# Nanobody swaps against a Flavobacteriales gliding motility protein

The target was a gliding motility protein from a Flavobacteriales bacterium, possibly a single domain of it.

Target sequence: MKLFFCFLFLISSILSFSNEKINEEIIDDIVTKISGYKNISIDFDLLYENISLDIKTNKKGKLILENDKFSIDLDEQIIINNGDIQWTYLKDINEVQISNNELTVGVSNLSDLFKISKNDYKILFLKDEVNFYLIELIPKTIKSFIKIQIKFQKQNKEISEIKVFDKEGGKFIYSINKLKYDLEINSFYFDTSKFPGIEIIDLR

Starting nanobody, numbered sequentially along the chain: QVQLQESGGGLVQAGGSLRLSCAASGSDIFGAPMGWYRQAPGKQREFVAISRGENTYAAGSVKGRFTISRDNAKNTVYLQMNSLEPEDTAVYYCNVNAEIDKYWGQGTQVTVSA

Co-folded model of the target and the binder:
Amino acid sequence: MKLFFCFLFLISSILSFSNEKINEEIIDDIVTKISGYKNISIDFDLLYENISLDIKTNKKGKLILENDKFSIDLDEQIIINNGDIQWTYLKDINEVQISNNELTVGVSNLSDLFKISKNDYKILFLKDEVNFYLIELIPKTIKSFIKIQIKFQKQNKEISEIKVFDKEGGKFIYSINKLKYDLEINSFYFDTSKFPGIEIIDLR
Amino acid sequence: QVQLQESGGGLVQAGGSLRLSCAASGSDIFGAPMGWYRQAPGKQREFVAISRGENTYAAGSVKGRFTISRDNAKNTVYLQMNSLEPEDTAVYYCNVNAEIDKYWGQGTQVTVSA
């Protein structure tokens, strides 16, 4: 009787340790893939939702990212950041605003995801579903967001959904339609000569 | 939705002053540029002034006469309009330009009589 209970306890401990090692390997593989892109292009659908404020906004967008530099093309605006300067082009009024890098709440948080370091985030394995893994990234430093959840597809080993939780109770839900990497990327700047009559606002 | 509440418009004689205010609420407006645009009858909406952080910018036509300021704790932007001219007659719109979307107030009428 006592020997039988000791054997069951030992088997349970071995199975628990084995599962933790498998989960850690899965997390390591996901993080290595995400942080290993030299450059990426992502076509996405965005749902921003803040239920307590009765806010719900749907957008389509494209992110191009290389190192600290990014370009985000949304329905009504283009945001370009070269790591030092940000251009925000407002399509409907043909206006570009030029600013320094500043902490913002918005779509630019998506660019941070593809430069993660395991040292900067606490990473939790949330779910092992039939078709995907769900992991959660909690920043160790101050960010414009509380946490990120990533849905990682098992079959093609690609991100299918990214959920960013902001500090105001809002959620950015990015559904990934297409991801490309190893692209030939033009420079990250806004060429005003392509926009006749543009209003230029320098907020630096 | 982000909500913008404008106040301070009205009728004033040329050379007079008005102060517009706009309070904003919404979780995606932290750090976003806030500013003022105006639209006169039969004309396109035009830029007036904008504030982001400690930086401001004003259109050439109002520079030196209009001053924008911001109270970040209240998410409120102000437009002090001095030396008003009849050409300043317009509906003045508050704007917040967040990365997710751009938001407009309902507008406040400013009328400058000769």

All structures and binding effects described here were computed, and none was measured.

## CDR3 near target Y48 and F172

Trial 1 made N97T+I100K in the binder's CDR3, and predicted affinity fell sharply. N97 had rested against target L90, and I100 against target Y48 and F172. The variant could not be placed on the target reliably. A charged lysine probably suited that aromatic surface poorly, although N97T may have contributed.

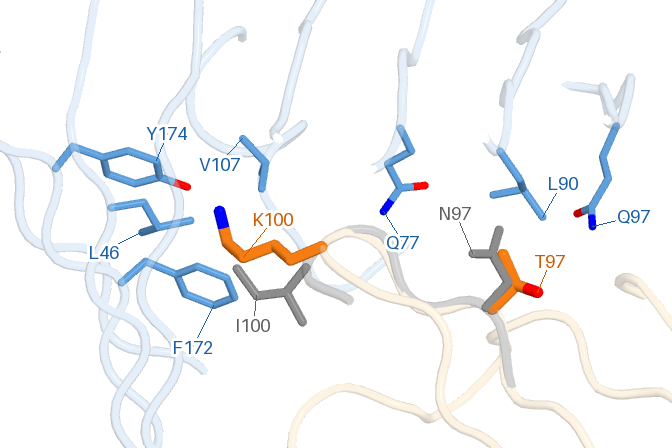
N97T+I100K laid onto the earlier pose near target L90 and F172, with old side chains gray, new ones orange and target residues blue. Each close-up shows one of several predicted models, with close polar atoms joined by dashes; the discussion ignores those that don't recur across predictions.

With I100D alone in trial 2, predicted affinity again fell steeply, and no dependable binding pose emerged. This isolated binder position 100. Aspartate is costly to strip of water and offers little greasy surface, which likely made it a poor partner for target Y48 and F172.

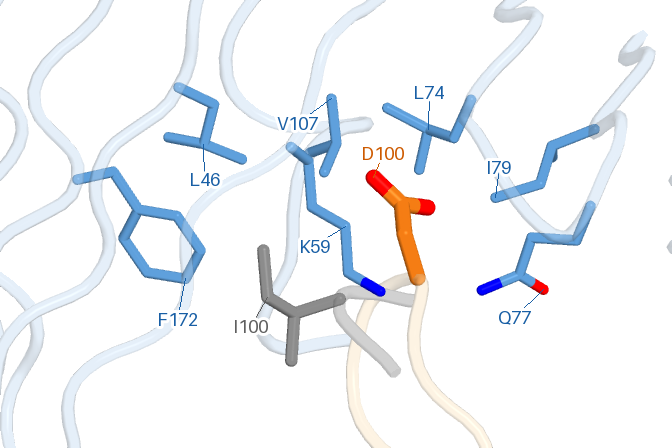
I100D laid onto the earlier pose, among target L46, L74, V107 and F172.

## CDR2 and CDR3 around target S99 and Q77

In trial 3, R52M+A98S left predicted affinity about level, and the starting design remained the parent sequence. In CDR2, methionine gave up the arginine's hydrogen bond to target S99 and salt bridge to target E102, but still lay against target S99 and L203. In CDR3, S98 kept the alanine's backbone hydrogen bond to target Q77. The salt bridge therefore seemed dispensable here.

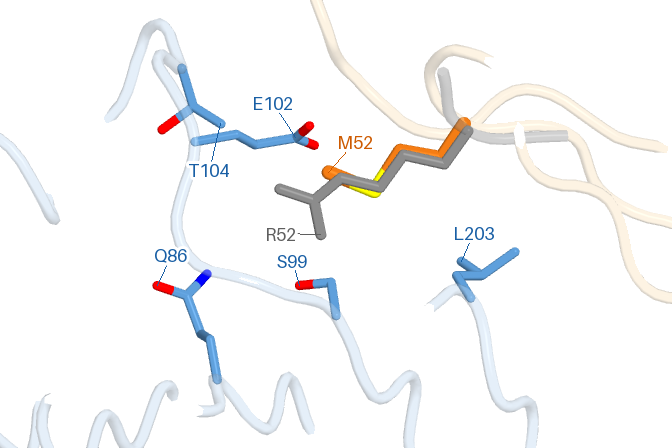
R52M beside target S99, E102 and L203.

Trial 4 introduced D28Y+E99Y, and predicted affinity rose. In CDR1, D28 had only grazed the target, and Y28 made no persistent contact. In CDR3, E99 had touched target I79 and G106 and hydrogen-bonded to target V107 and S108. Y99 instead settled among target L46, I72, L74, T104, G106, V107 and F172, hydrogen-bonded to target Y174 and kept the backbone bond to target Q77.

Binder R52 also gained hydrogen bonds to target T88 and Q97, while binder N97 drew away from target L90. Burying a ring in a largely hydrophobic pocket was the likeliest source of the gain, though neither swap was tried alone. Both entered the parent sequence.

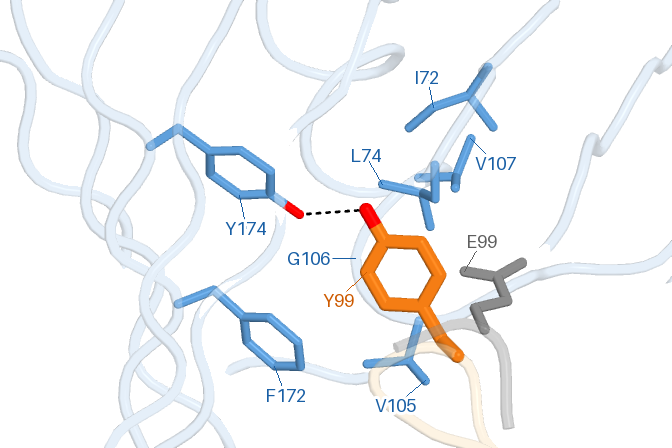
E99Y among target I72, L74, V107, F172 and Y174.

## The edges of the interface

The CDR1 swap I29F, in trial 5, made no real difference to predicted affinity and was set aside. Neither isoleucine nor phenylalanine held a lasting contact, so the larger side chain apparently had nothing to grip. Binder S27 picked up a hydrogen bond to target E168, and binder Y99 lost touch with target L46.

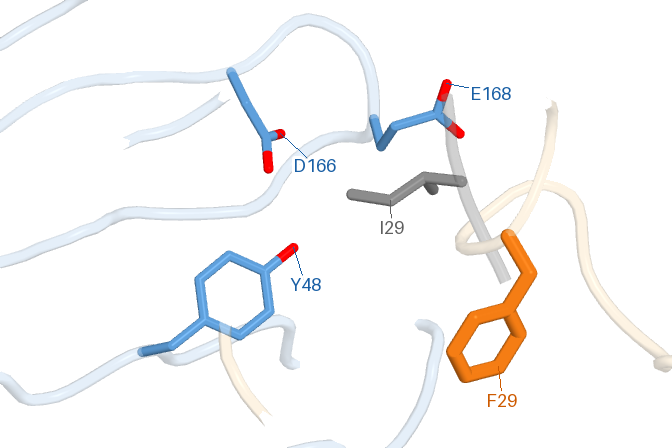
I29F near target Y48, D166 and E168.

Trial 6 combined N55R+N97H; predicted affinity held steady, and the parent sequence stayed. At CDR2 position 55, a hydrogen bond to the backbone of target L203 was traded for one to the backbone of target R204. H97 leaned on target L90, which N97 had only brushed. Binder Y99 shifted from target L46, I72 and L74 toward target Y48, I55 and E168, suggesting that its ring had more than one possible seat.

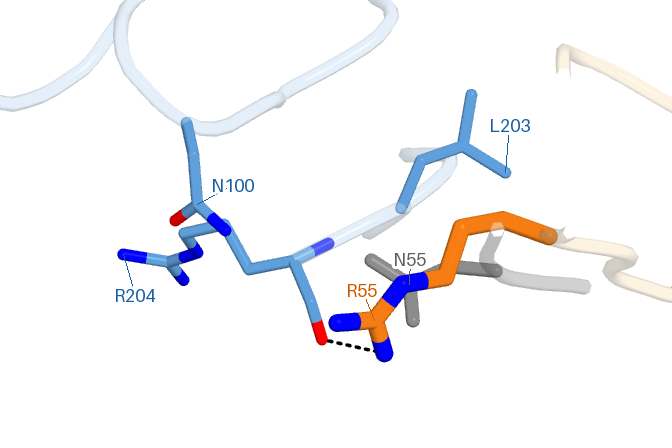
N55R beside target L203 and R204.

## Binder positions 52 and 99 and their surroundings

Predicted affinity was also essentially unchanged by R52L+I100F in trial 7, so neither swap was kept. L52 retained contact with target L203 but lost the arginine's polar links to target T88, Q97 and E102. F100 lay against target Y48 and F172, as isoleucine had, though no longer against target T57. Both positions appeared to tolerate these hydrophobic replacements, unless opposing effects cancelled.

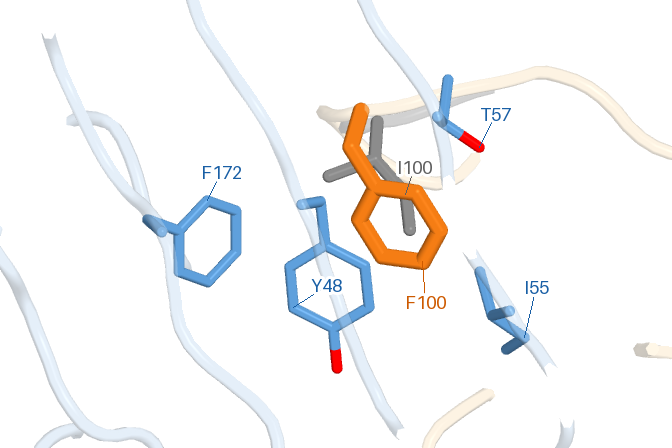
I100F beside target Y48, I55, T57 and F172.

Trial 8 brought P33R+Y99T, and predicted affinity fell a long way. In CDR1, R33 hydrogen-bonded to target Q97, which proline had scarcely reached, while binder R52 lost its bonds to target T88 and Q97. T99 kept the backbone bond to target Q77, touched target T104 and bonded to the backbone of target V105, but the tyrosine's broad hydrophobic contact was gone. Threonine was probably too small to replace the ring, and the disturbance around R52 may have added to the cost.

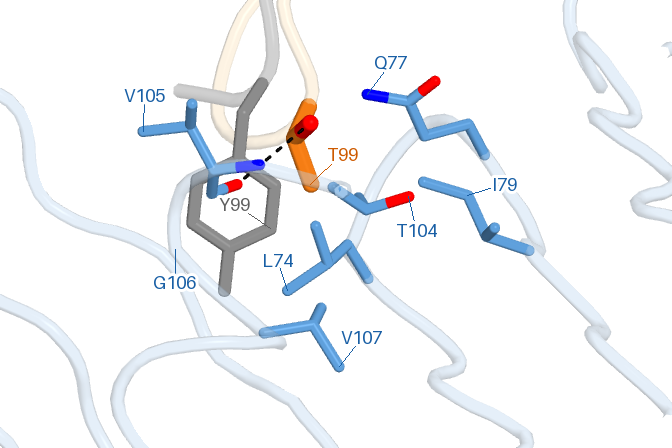
Y99T near target L74, Q77, T104 and V105.

After I29L+R52I in trial 9, predicted affinity fell. L29, like I29, had no stable partner. I52 kept only the contact with target L203, and binder I50 and Y99 lost some packing. Leucine at 52 had shed the same polar bonds without an overall penalty, so the contacts did not explain the difference. Isoleucine's branching close to the backbone, or the swap at 29, may have mattered.

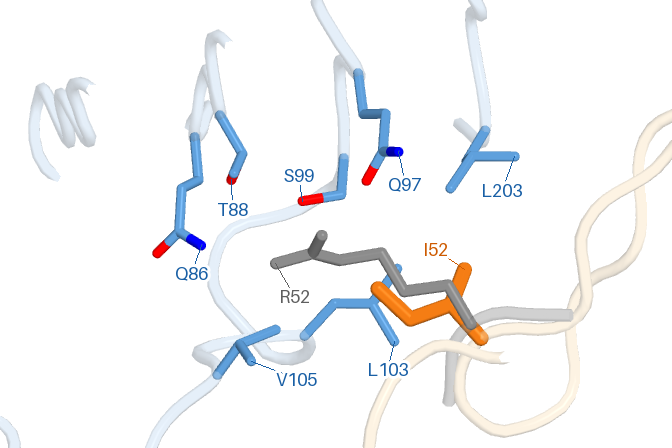
R52I near target T88, Q97 and L203.

Trial 10 paired P33Q+R52N, and here too predicted affinity fell. Q33 made only glancing contact with target Q97 and L203. N52 touched target L103 but lost the arginine's polar bonds and its packing against target L203, which methionine and leucine had preserved. A short polar side chain may have covered this surface poorly, and removing the proline may have loosened CDR1. The parent sequence was still that of trial 4.

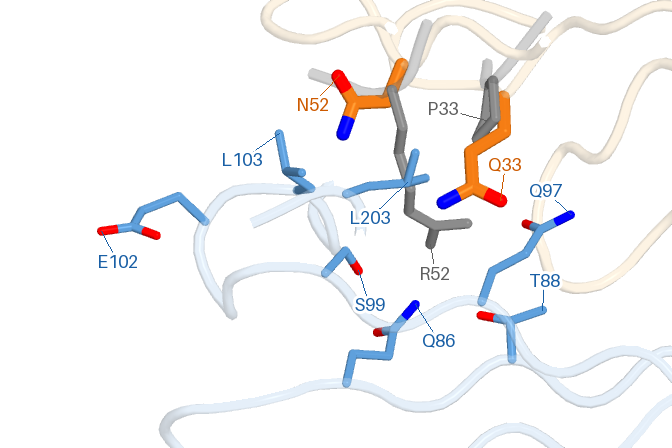
P33Q+R52N near target Q97, E102, L103 and L203.

## The faces near target L90 and L203

Trial 11 made Y57S+K102L, and predicted affinity rose. In CDR2, serine kept little of the tyrosine's contact with target I201 and L203. In CDR3, K102 had formed a salt bridge with target D92, whereas L102 nestled against target E76, Q77 and L90 and made a backbone hydrogen bond to target E76. Binder Q1 gained a bond to the backbone of target K56, and binder Y99 withdrew from target L46, I72 and L74.

Close packing by leucine plausibly outweighed a salt bridge that had to compete with water, but the swaps were not separated. Both were carried into the parent sequence.

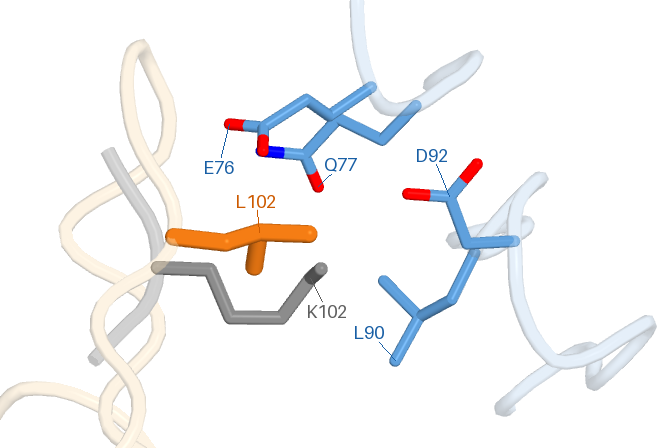
K102L beside target E76, Q77, L90 and D92.

With I50D+R52D in trial 12, predicted affinity fell heavily, and the model found no convincing pose. Both CDR2 residues had packed against target L203; I50 had also touched target Q97, and R52 had bonded to target T88, Q97 and E102. The aspartates presumably gave up hydrophobic cover while bringing negative charge close to target E102.

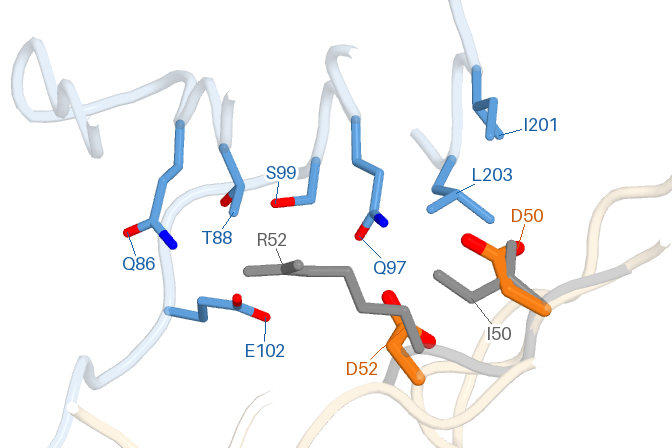
I50D+R52D laid onto the earlier pose near target Q97, E102 and L203.

N97K+Y99I, in trial 13, produced another large fall in predicted affinity. K97 rested on target L90 but lacked the hydrogen bond that N97 now made to target Q77. I99 kept the backbone bond to target Q77 and touched target V105 instead of T104. Since Y99 had few contacts in this parent sequence, these changes hardly accounted for so large a drop. Hydrophobicity alone may have been insufficient at 99, or lysine may have been unwelcome beside target L90.

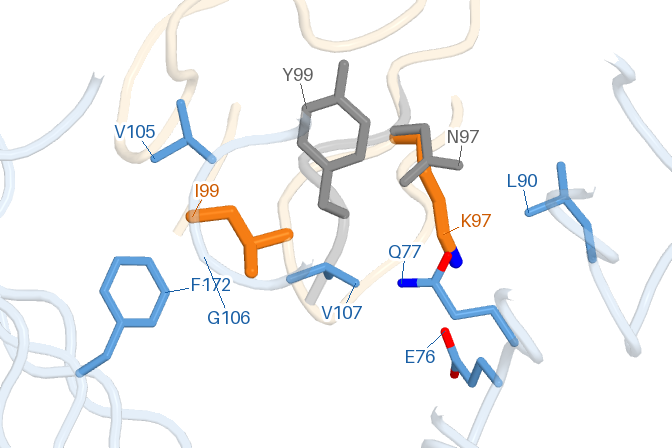
N97K+Y99I near target Q77, L90 and V105.

## CDR3 between target I55 and L90

Trial 14 tried I100L alone, and predicted affinity rose. I100 had packed against target L46, Y48 and F172. L100 stayed with target F172, reached target L74 and V107, and took over the backbone hydrogen bond to target Q77 from binder Y99. That tyrosine moved onto target Y48 and I55, which binder Y28 vacated, and binder F47 gained contact with target E199.

Leucine is the same size as isoleucine but branches farther from the backbone, so shape probably let the loop seat better. The swap joined the parent sequence.

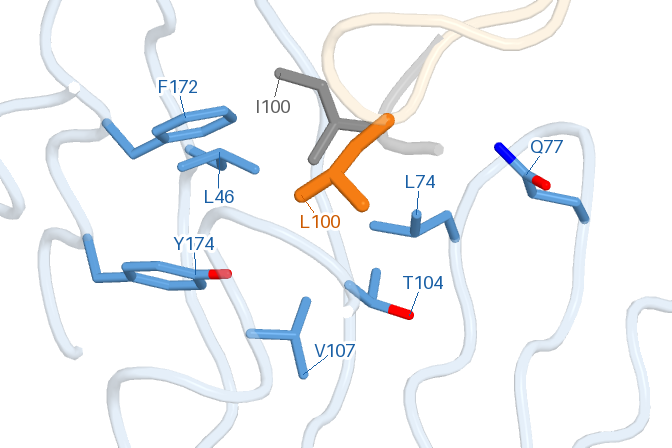
I100L among target L74, Q77, V107 and F172.

Predicted affinity fell with I29T+Y99D in trial 15. By now I29 touched target V105 and made a backbone hydrogen bond to target E168, and T29 kept neither. Y99 had packed against target Y48, I55 and E168 and hydrogen-bonded to the last, whereas D99 bonded to the backbone of target V105 and G106. Binder L100 also lost target F172, and binder R52 its bonds to target T88 and Q97. The new polar bonds apparently could not repay these losses, whichever swap was more responsible.

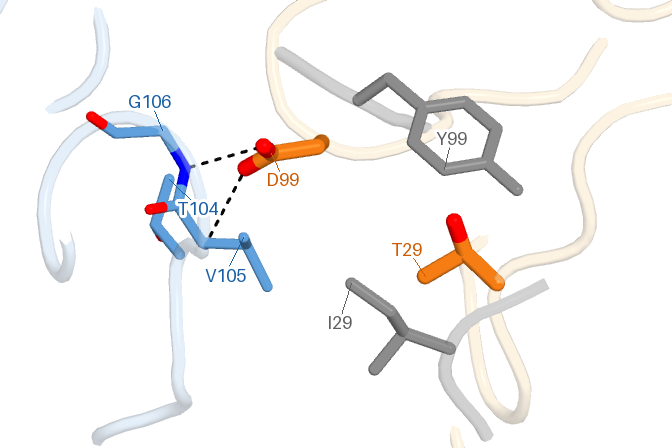
I29T+Y99D near target T104, V105 and G106, with the old binder laid onto the new pose.

Trial 16 made N55S+L102N, and predicted affinity fell. S55 preserved the hydrogen bond to the backbone of target L203 and added packing there. N102 still touched target L90 but lost the leucine's contact with target E76. That made position 102 the likelier cause, although the swaps were only tried together.

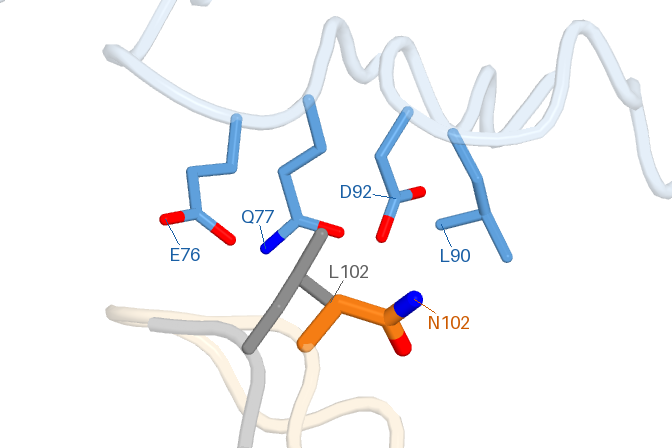
L102N near target E76, Q77, L90 and D92.

## What this target wants from a binder

The best design was the parent sequence from trial 14, carrying D28Y+Y57S+E99Y+I100L+K102L. Its predicted affinity was far above the start's, and its interface was modelled with confidence.

Final nanobody sequence: QVQLQESGGGLVQAGGSLRLSCAASGSYIFGAPMGWYRQAPGKQREFVAISRGENTSAAGSVKGRFTISRDNAKNTVYLQMNSLEPEDTAVYYCNVNAYLDLYWGQGTQVTVSA

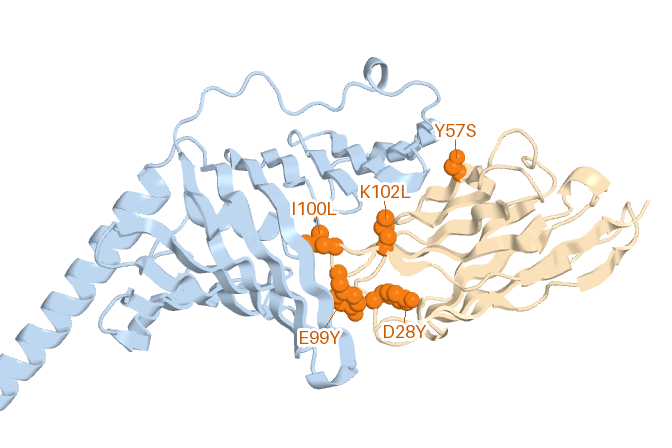
The whole final complex, with the target pale blue, the binder pale orange and side chains that differ from the start as orange spheres.

The predictions favored a largely hydrophobic CDR3. The clearest evidence was at binder position 100, where leucine, against target L74, V107 and F172, improved on isoleucine. They also favored tyrosine at 99, finally seated against target Y48, I55 and E168, and leucine at 102 against target E76 and L90, though both preferences rested on paired swaps. A backbone hydrogen bond from CDR3 to target Q77 persisted as the loop rearranged.

In CDR2, they favored keeping target L203 covered with I50 and with arginine at 52, where methionine or leucine also seemed tolerable. The binder's framework contributed through Q1 and V2 along target residues 54 to 56, Y37 and W104 at target I93, and F47 at target E199 and I201; none of these was varied. Binder positions 28 and 57 ended with little contact, so their swaps may have been passengers.

The predictions argued against charge at binder position 100, aspartates at 50 and 52 together, and threonine, isoleucine or aspartate in place of Y99. Variants with isoleucine or asparagine at 52, asparagine at 102, lysine at 97 or a replacement for P33 also lost predicted affinity, always alongside another swap. Overall, well-fitted nonpolar packing appeared to count for more than the salt bridges to target D92 and E102.